# Designing a nanobody against a Streptomyces WD-40 repeat protein

The target is a putative WD-40 repeat protein from Streptomyces, possibly just one domain of it.

Target sequence: MGRQERPLDPGAGPEQRFAFALRKLRSEAGGPTYRAMAQRTPYTVSTLSRAAAGEQLPSLEVTLAYVAACGGDREEWERHWRQTSEEIALRAVEDDDAEPPYQGLARFEPGDHERFFGRDRE

Starting nanobody: QVQLVESGGSLVQPGGSLRLSCAASGRTEGIAAMGWFRQAPGKEREFVAAINLFDGSTNYADSAKGRFTLSRDNTKNTVYLQMNSLKPDDTAVYYCAASYLLFPTRRESWYDYWGQGTQVTVSS

Numbering runs sequentially along each chain, without an antibody scheme. The site comprises a target loop (D9 to G13), helical residues from P14 to E28, and a second stretch from G71 to E87, mostly helical. The binder's CDR1 meets the loop, CDR2 reaches target Q83, and CDR3 lies across both helical regions.

Every structure and binding effect here is computed, not measured. Each round mutates the running best, initially the starting nanobody.

## 1. Positions 101 and 103

L to K at position 101 with F to I at 103, both in CDR3, versus the running best: predicted to be much weaker. Both original side chains pack against target H80, and F103 also against target E76. The variant has no reliable pose. Burying a lysine's charge could be costly, but either mutation may be responsible.

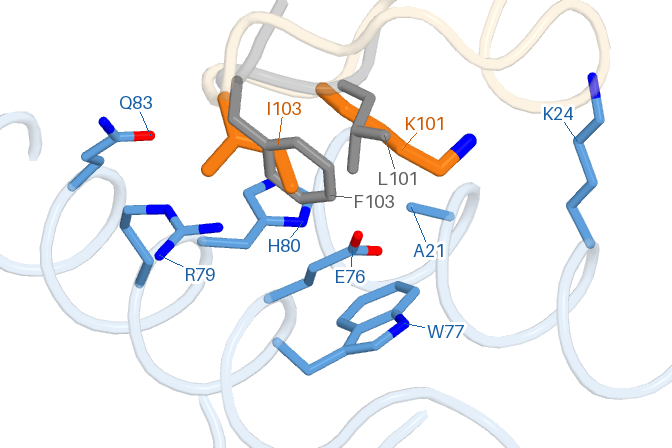
L to K at 101 and F to I at 103 near target E76, W77 and H80, with old side chains gray, new ones orange and target residues blue. Here and below, any dashes link polar atoms that lie close in one sampled model; only those that persist from model to model count as bonds in the text.

## 2. Position 30

G to S at position 30, in CDR1, probably impairs binding. The glycine only grazes target P10, G11 and R17, and the serine variant cannot be placed with confidence. Such light contacts leave the loss unexplained.

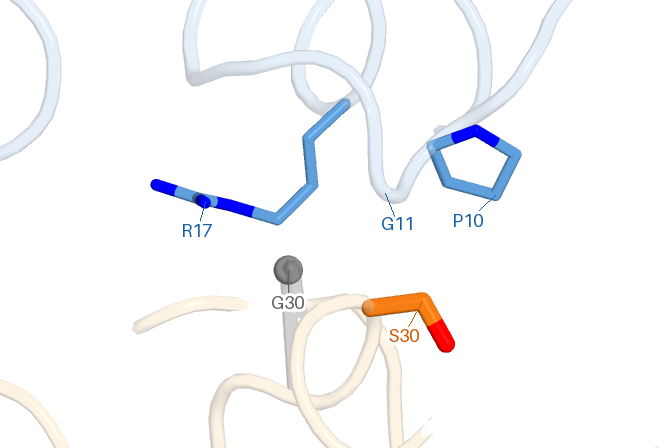
G to S at 30, with target P10, G11 and R17.

## 3. Positions 54 and 101

In this binder, F to S at position 54 (CDR2) with L to F at 101 boosts predicted binding. F54 only brushes target E87, and serine makes no lasting contact. F101 keeps the leucine's packing on target H80 and adds W77, while binder F103 loses its contact with H80. An aromatic ring plausibly suits these two target rings, though neither mutation is tested alone. Both carry forward.

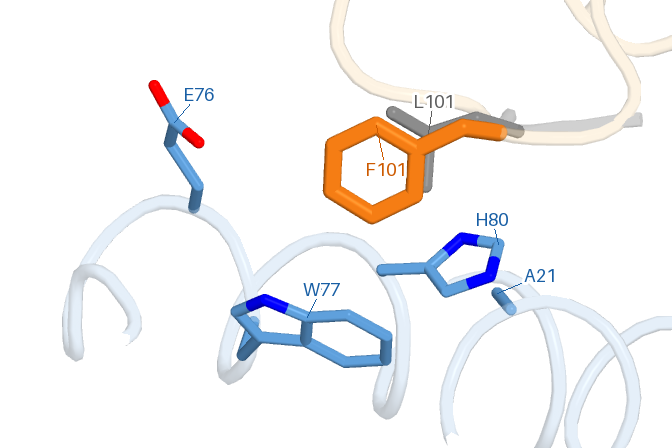
L to F at 101, with target A21, E76, W77 and H80.

## 4. Position 29

The binder with E to I at position 29, in CDR1, is a weaker predicted hit than the running best. The glutamate skims target P10 and G11, whereas isoleucine packs against G11. That added packing does not account for the decline.

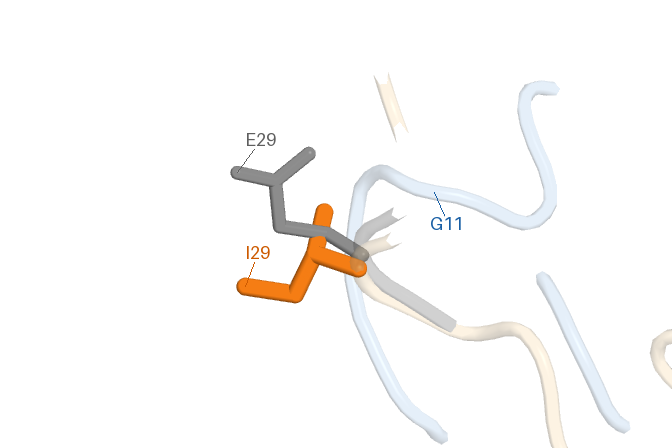
E to I at 29 beside target G11, with the old binder laid onto the new pose.

## 5. Positions 100 and 103

Y to N at position 100 with F to I at 103, applied to this binder's CDR3, yields a much looser binder in the model. Y100 packs against target P10, R17 and F20, but the smaller asparagine loses R17. I103 retains the phenylalanine's contacts with target E76 and R79. Losing a broad ring against the arginine is a plausible cause, although position 103 may contribute.

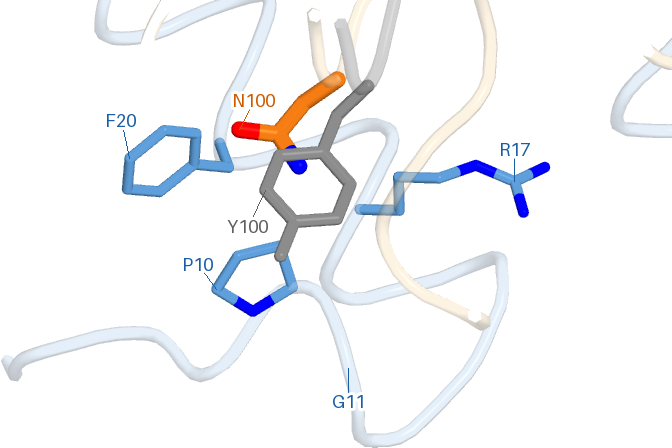
Y to N at 100, with target P10, R17 and F20.

## 6. Position 104

With P to E at position 104, predicted affinity is far lower than that of the running best. This CDR3 proline has no persistent target contact, yet the variant finds no dependable pose. Proline may hold the loop in shape, or glutamate may be repelled by nearby target E76.

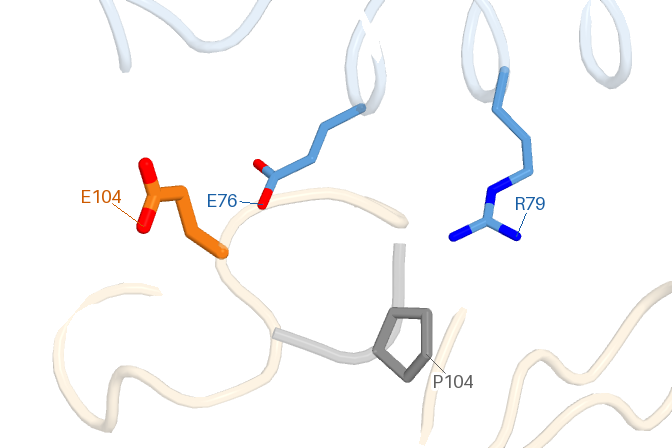
P to E at 104 near target E76 and R79, with the variant laid onto the earlier pose.

## 7. Positions 30 and 103

G to S at position 30 with F to Y at 103, versus the running best: much weaker, by prediction. G30 lies lightly against target P10 and R17, and F103 packs on target E76 and R79. The variant's placement is uncertain. Serine was already unfavorable in round 2, so the tyrosine's added hydroxyl cannot be judged separately.

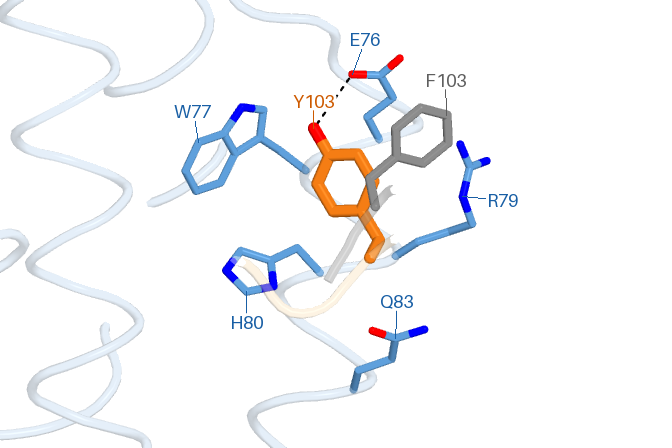
F to Y at 103, with target E76, R79 and H80.

## 8. Positions 31 and 55

I to T at position 31 (CDR1) with D to S at 55 (CDR2) is expected to impair binding severely. I31 makes no sustained target contact, while D55 hydrogen-bonds to target Q83. No clear pose emerges. Serine may be too short for that bond, or threonine may support CDR1 less well.

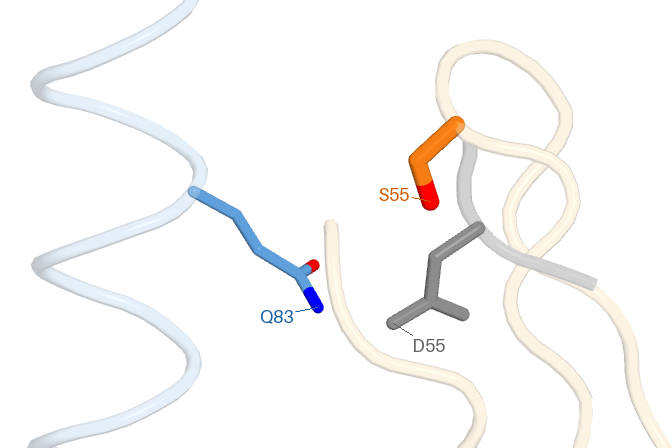
D to S at 55, with target Q83.

## 9. Position 30

In this binder, G to E at position 30 sharply reduces predicted binding. The glycine sits at the edge of target P10 and R17. Glutamate might in principle pair with that arginine, but the model settles on no pose. Acidic target D9 is also nearby and may disfavor the charge.

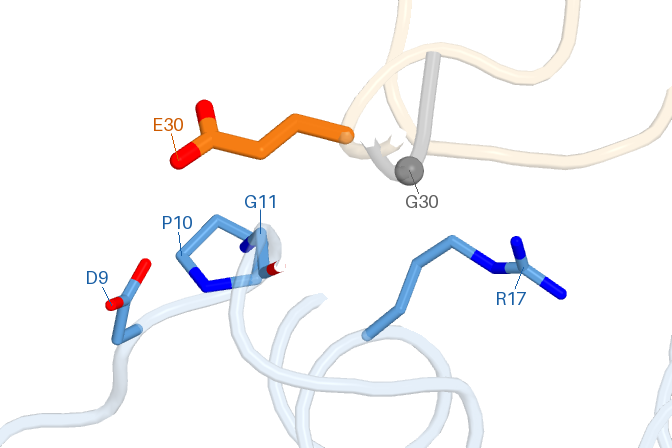
G to E at 30 near target D9, P10 and R17, with the variant laid onto the earlier pose.

## 10. Position 109

The binder with S to D at position 109, in CDR3, is a far weaker predicted hit than the running best. Serine hydrogen-bonds to target E28, whereas aspartate puts a negative charge beside it. The backbone bond to target K24 survives, and binder W110 gains another. Repulsion from E28 likely outweighs that gain.

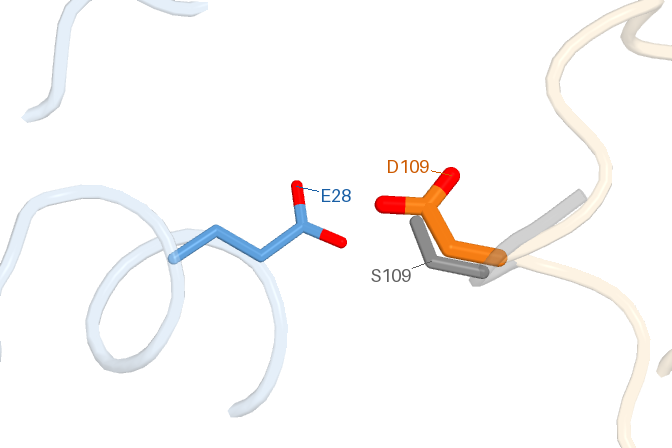
S to D at 109, with target E28.

## 11. Position 110

W to F at position 110, applied to this binder's CDR3, yields a much tighter predicted binder. Tryptophan packs against target A21, K24, L25, E28 and W77 and hydrogen-bonds to E28. Phenylalanine keeps only K24, L25 and W77, and binder S109 loses its backbone bond to K24.

However, binder F101 now packs against target E76, and binder T105 hydrogen-bonds to it. The smaller ring may let CDR3 settle better as a whole. F110 carries forward.

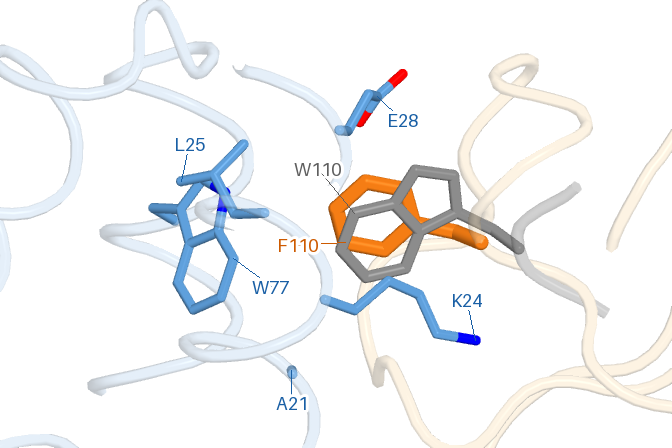
W to F at 110, with target A21, K24, L25, E28 and W77.

## 12. Positions 55, 101, 109 and 110

With D to L at position 55, F to R at 101, S to R at 109 and F to V at 110, computed affinity is far below that of the running best. The mutations remove side chains that hydrogen-bond to target Q83 and E28, plus both rings packed against target W77. No trustworthy pose remains, and the cause cannot be narrowed to one change.

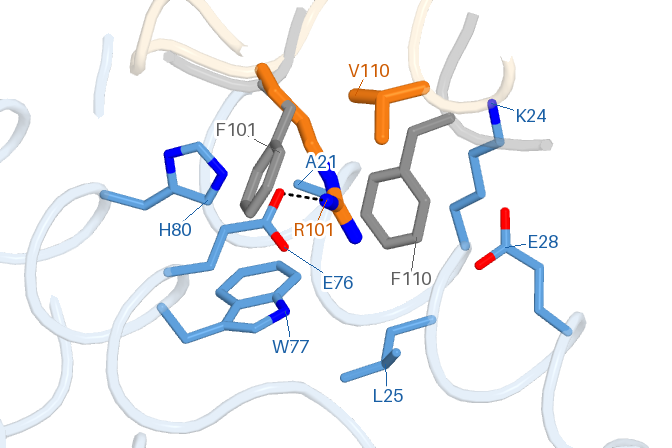
F to R at 101 and F to V at 110, with target K24, L25, W77 and H80.

## 13. Position 30

G to Q at position 30 versus the running best: predicted to be much weaker. Where glycine merely grazes target P10 and R17, glutamine packs against target G11 and hydrogen-bonds to R17. These contacts look favorable and do not explain the result.

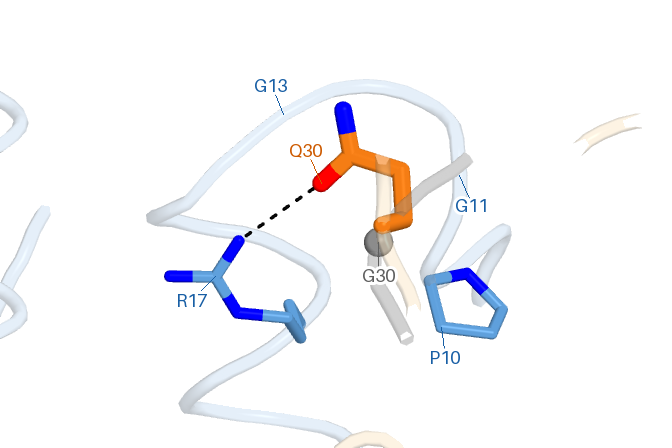
G to Q at 30, with target P10, G11, G13 and R17.

## 14. Position 52

N to Q at position 52, in CDR2, probably impairs binding greatly. Both amides hydrogen-bond to target Q83, but binder D55 loses its own bond to Q83 in the variant. The extra methylene may disturb the local geometry.

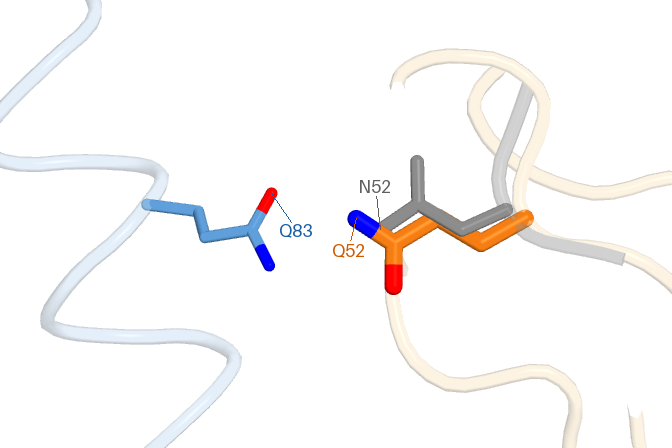
N to Q at 52, with target Q83.

## 15. Positions 27 and 101

In this binder, R to N at position 27 (CDR1) with F to Y at 101 greatly reduces modelled binding. Asparagine gives up the arginine's salt bridge with target D9. Y101 retains the ring's packing, adds target A21 and hydrogen-bonds to target E76. Binder F110 gains contact with target E28, but binder L102 loses its backbone bond to target H80. Either lost interaction could outweigh the gains.

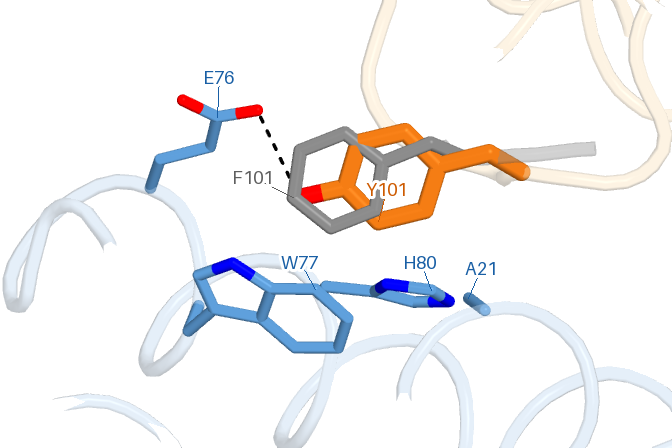
F to Y at 101, with target A21, E76, W77 and H80.

## 16. Positions 52, 54, 109 and 112

The binder with N to D at position 52, S to R at 54, S to N at 109 and D to S at 112 is a much weaker predicted hit than the running best. Originally, N52 and S109 hydrogen-bond to target Q83 and E28, respectively, and S54 brushes Q83. D112, in CDR3, packs on target F20 and forms a salt bridge with target K24. The variant cannot be reliably positioned. Serine cannot supply that salt bridge, which is one possible cause among several.

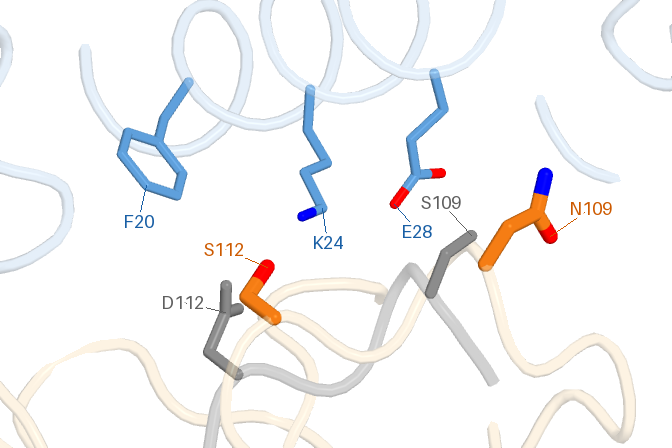
S to N at 109 and D to S at 112, with target F20, K24 and E28.

## 17. Positions 29, 30, 102 and 110

E to L at position 29, G to Q at 30, L to Y at 102 and F to L at 110, applied together, yield a tighter predicted binder. In CDR1, L29 gives up the glutamate's packing on target G11. Q30 goes well beyond glycine's light touch, packing against target P10, G11 and G13 and hydrogen-bonding to R17. Binder R27 also gains packing on G11.

In CDR3, Y102 keeps the leucine's contacts with target H80 and Q83, adds packing on R17, and hydrogen-bonds to R17 and E87. Its long, hydroxyl-tipped ring appears well suited to bridging the two helical regions. L110 loses the phenylalanine's packing and only grazes target K24, while binder S109 and Y111 gain backbone bonds to K24. Binder D55 releases target Q83.

No single mutation can take the credit. Q30 alone was unfavorable in round 13, so its effect seems to depend on context. All four carry forward.

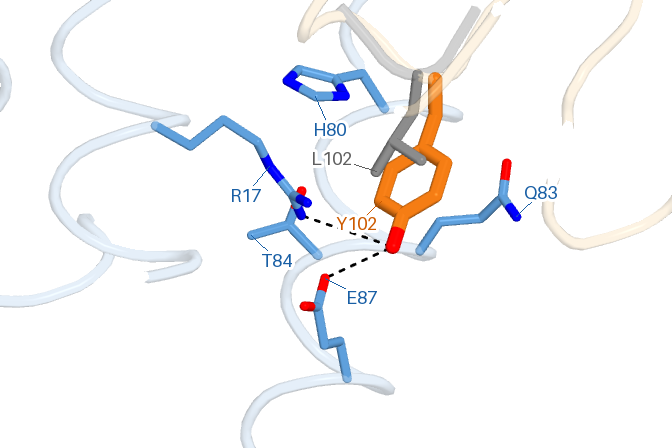
L to Y at 102, with target R17, H80, Q83 and E87.

## 18. Positions 109 and 112

With S to Y at position 109 and D to W at 112, expected affinity is far lower than that of the running best. Y109 packs against target K24, L25 and E28 but lacks serine's backbone bond to K24. W112 trades the K24 salt bridge for packing on target F20.

The pose shifts: binder R107 pairs with target E76 and binder L110 reaches target A21. Meanwhile, binder R27 loses target D9, and binder Q30 loses target P10 and G11. The added bulk may pull CDR1 away from its site.

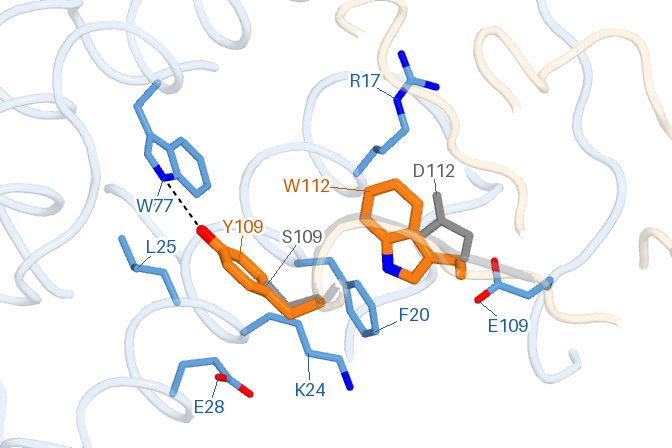
S to Y at 109 and D to W at 112 near target F20, K24 and E28, with the old binder laid onto the new pose.

## What this target wants

The overall best comes from round 17. It carries L29, Q30, S54, F101, Y102 and L110, has a confidently modelled interface, and is predicted to bind far better than the start.

Final sequence: QVQLVESGGSLVQPGGSLRLSCAASGRTLQIAAMGWFRQAPGKEREFVAAINLSDGSTNYADSAKGRFTLSRDNTKNTVYLQMNSLKPDDTAVYYCAASYFYFPTRRESLYDYWGQGTQVTVSS

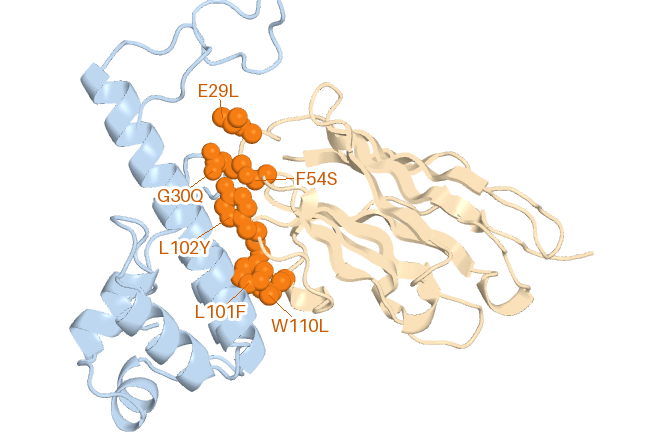
The final complex, with the target pale blue, the binder pale orange and side chains that differ from the start as orange spheres.

The predictions favor an aromatic core in CDR3: Y100 against target P10, R17 and F20; F101 against target E76, W77 and H80; Y102 between target R17 and E87; and F103 against target E76 and R79. They also favor a hydrophobic residue smaller than tryptophan at 110.

Around this core, the favored design has charged and polar anchors. Binder R27 and D112 form salt bridges with target D9 and K24, while binder N52 and T105 hydrogen-bond to target Q83 and E76. Binder S109 stays small and neutral beside target E28. Binder Q30 bonds to target R17, but is favored only alongside the other round 17 mutations.

The predictions argue against acidic residues at 30, 104 and 109, lengthening N52 to glutamine, and isolated changes to G30. Combinations that put a positive charge at 101 or remove either salt bridge also fare poorly. Additional contacts alone do not guarantee better predicted binding.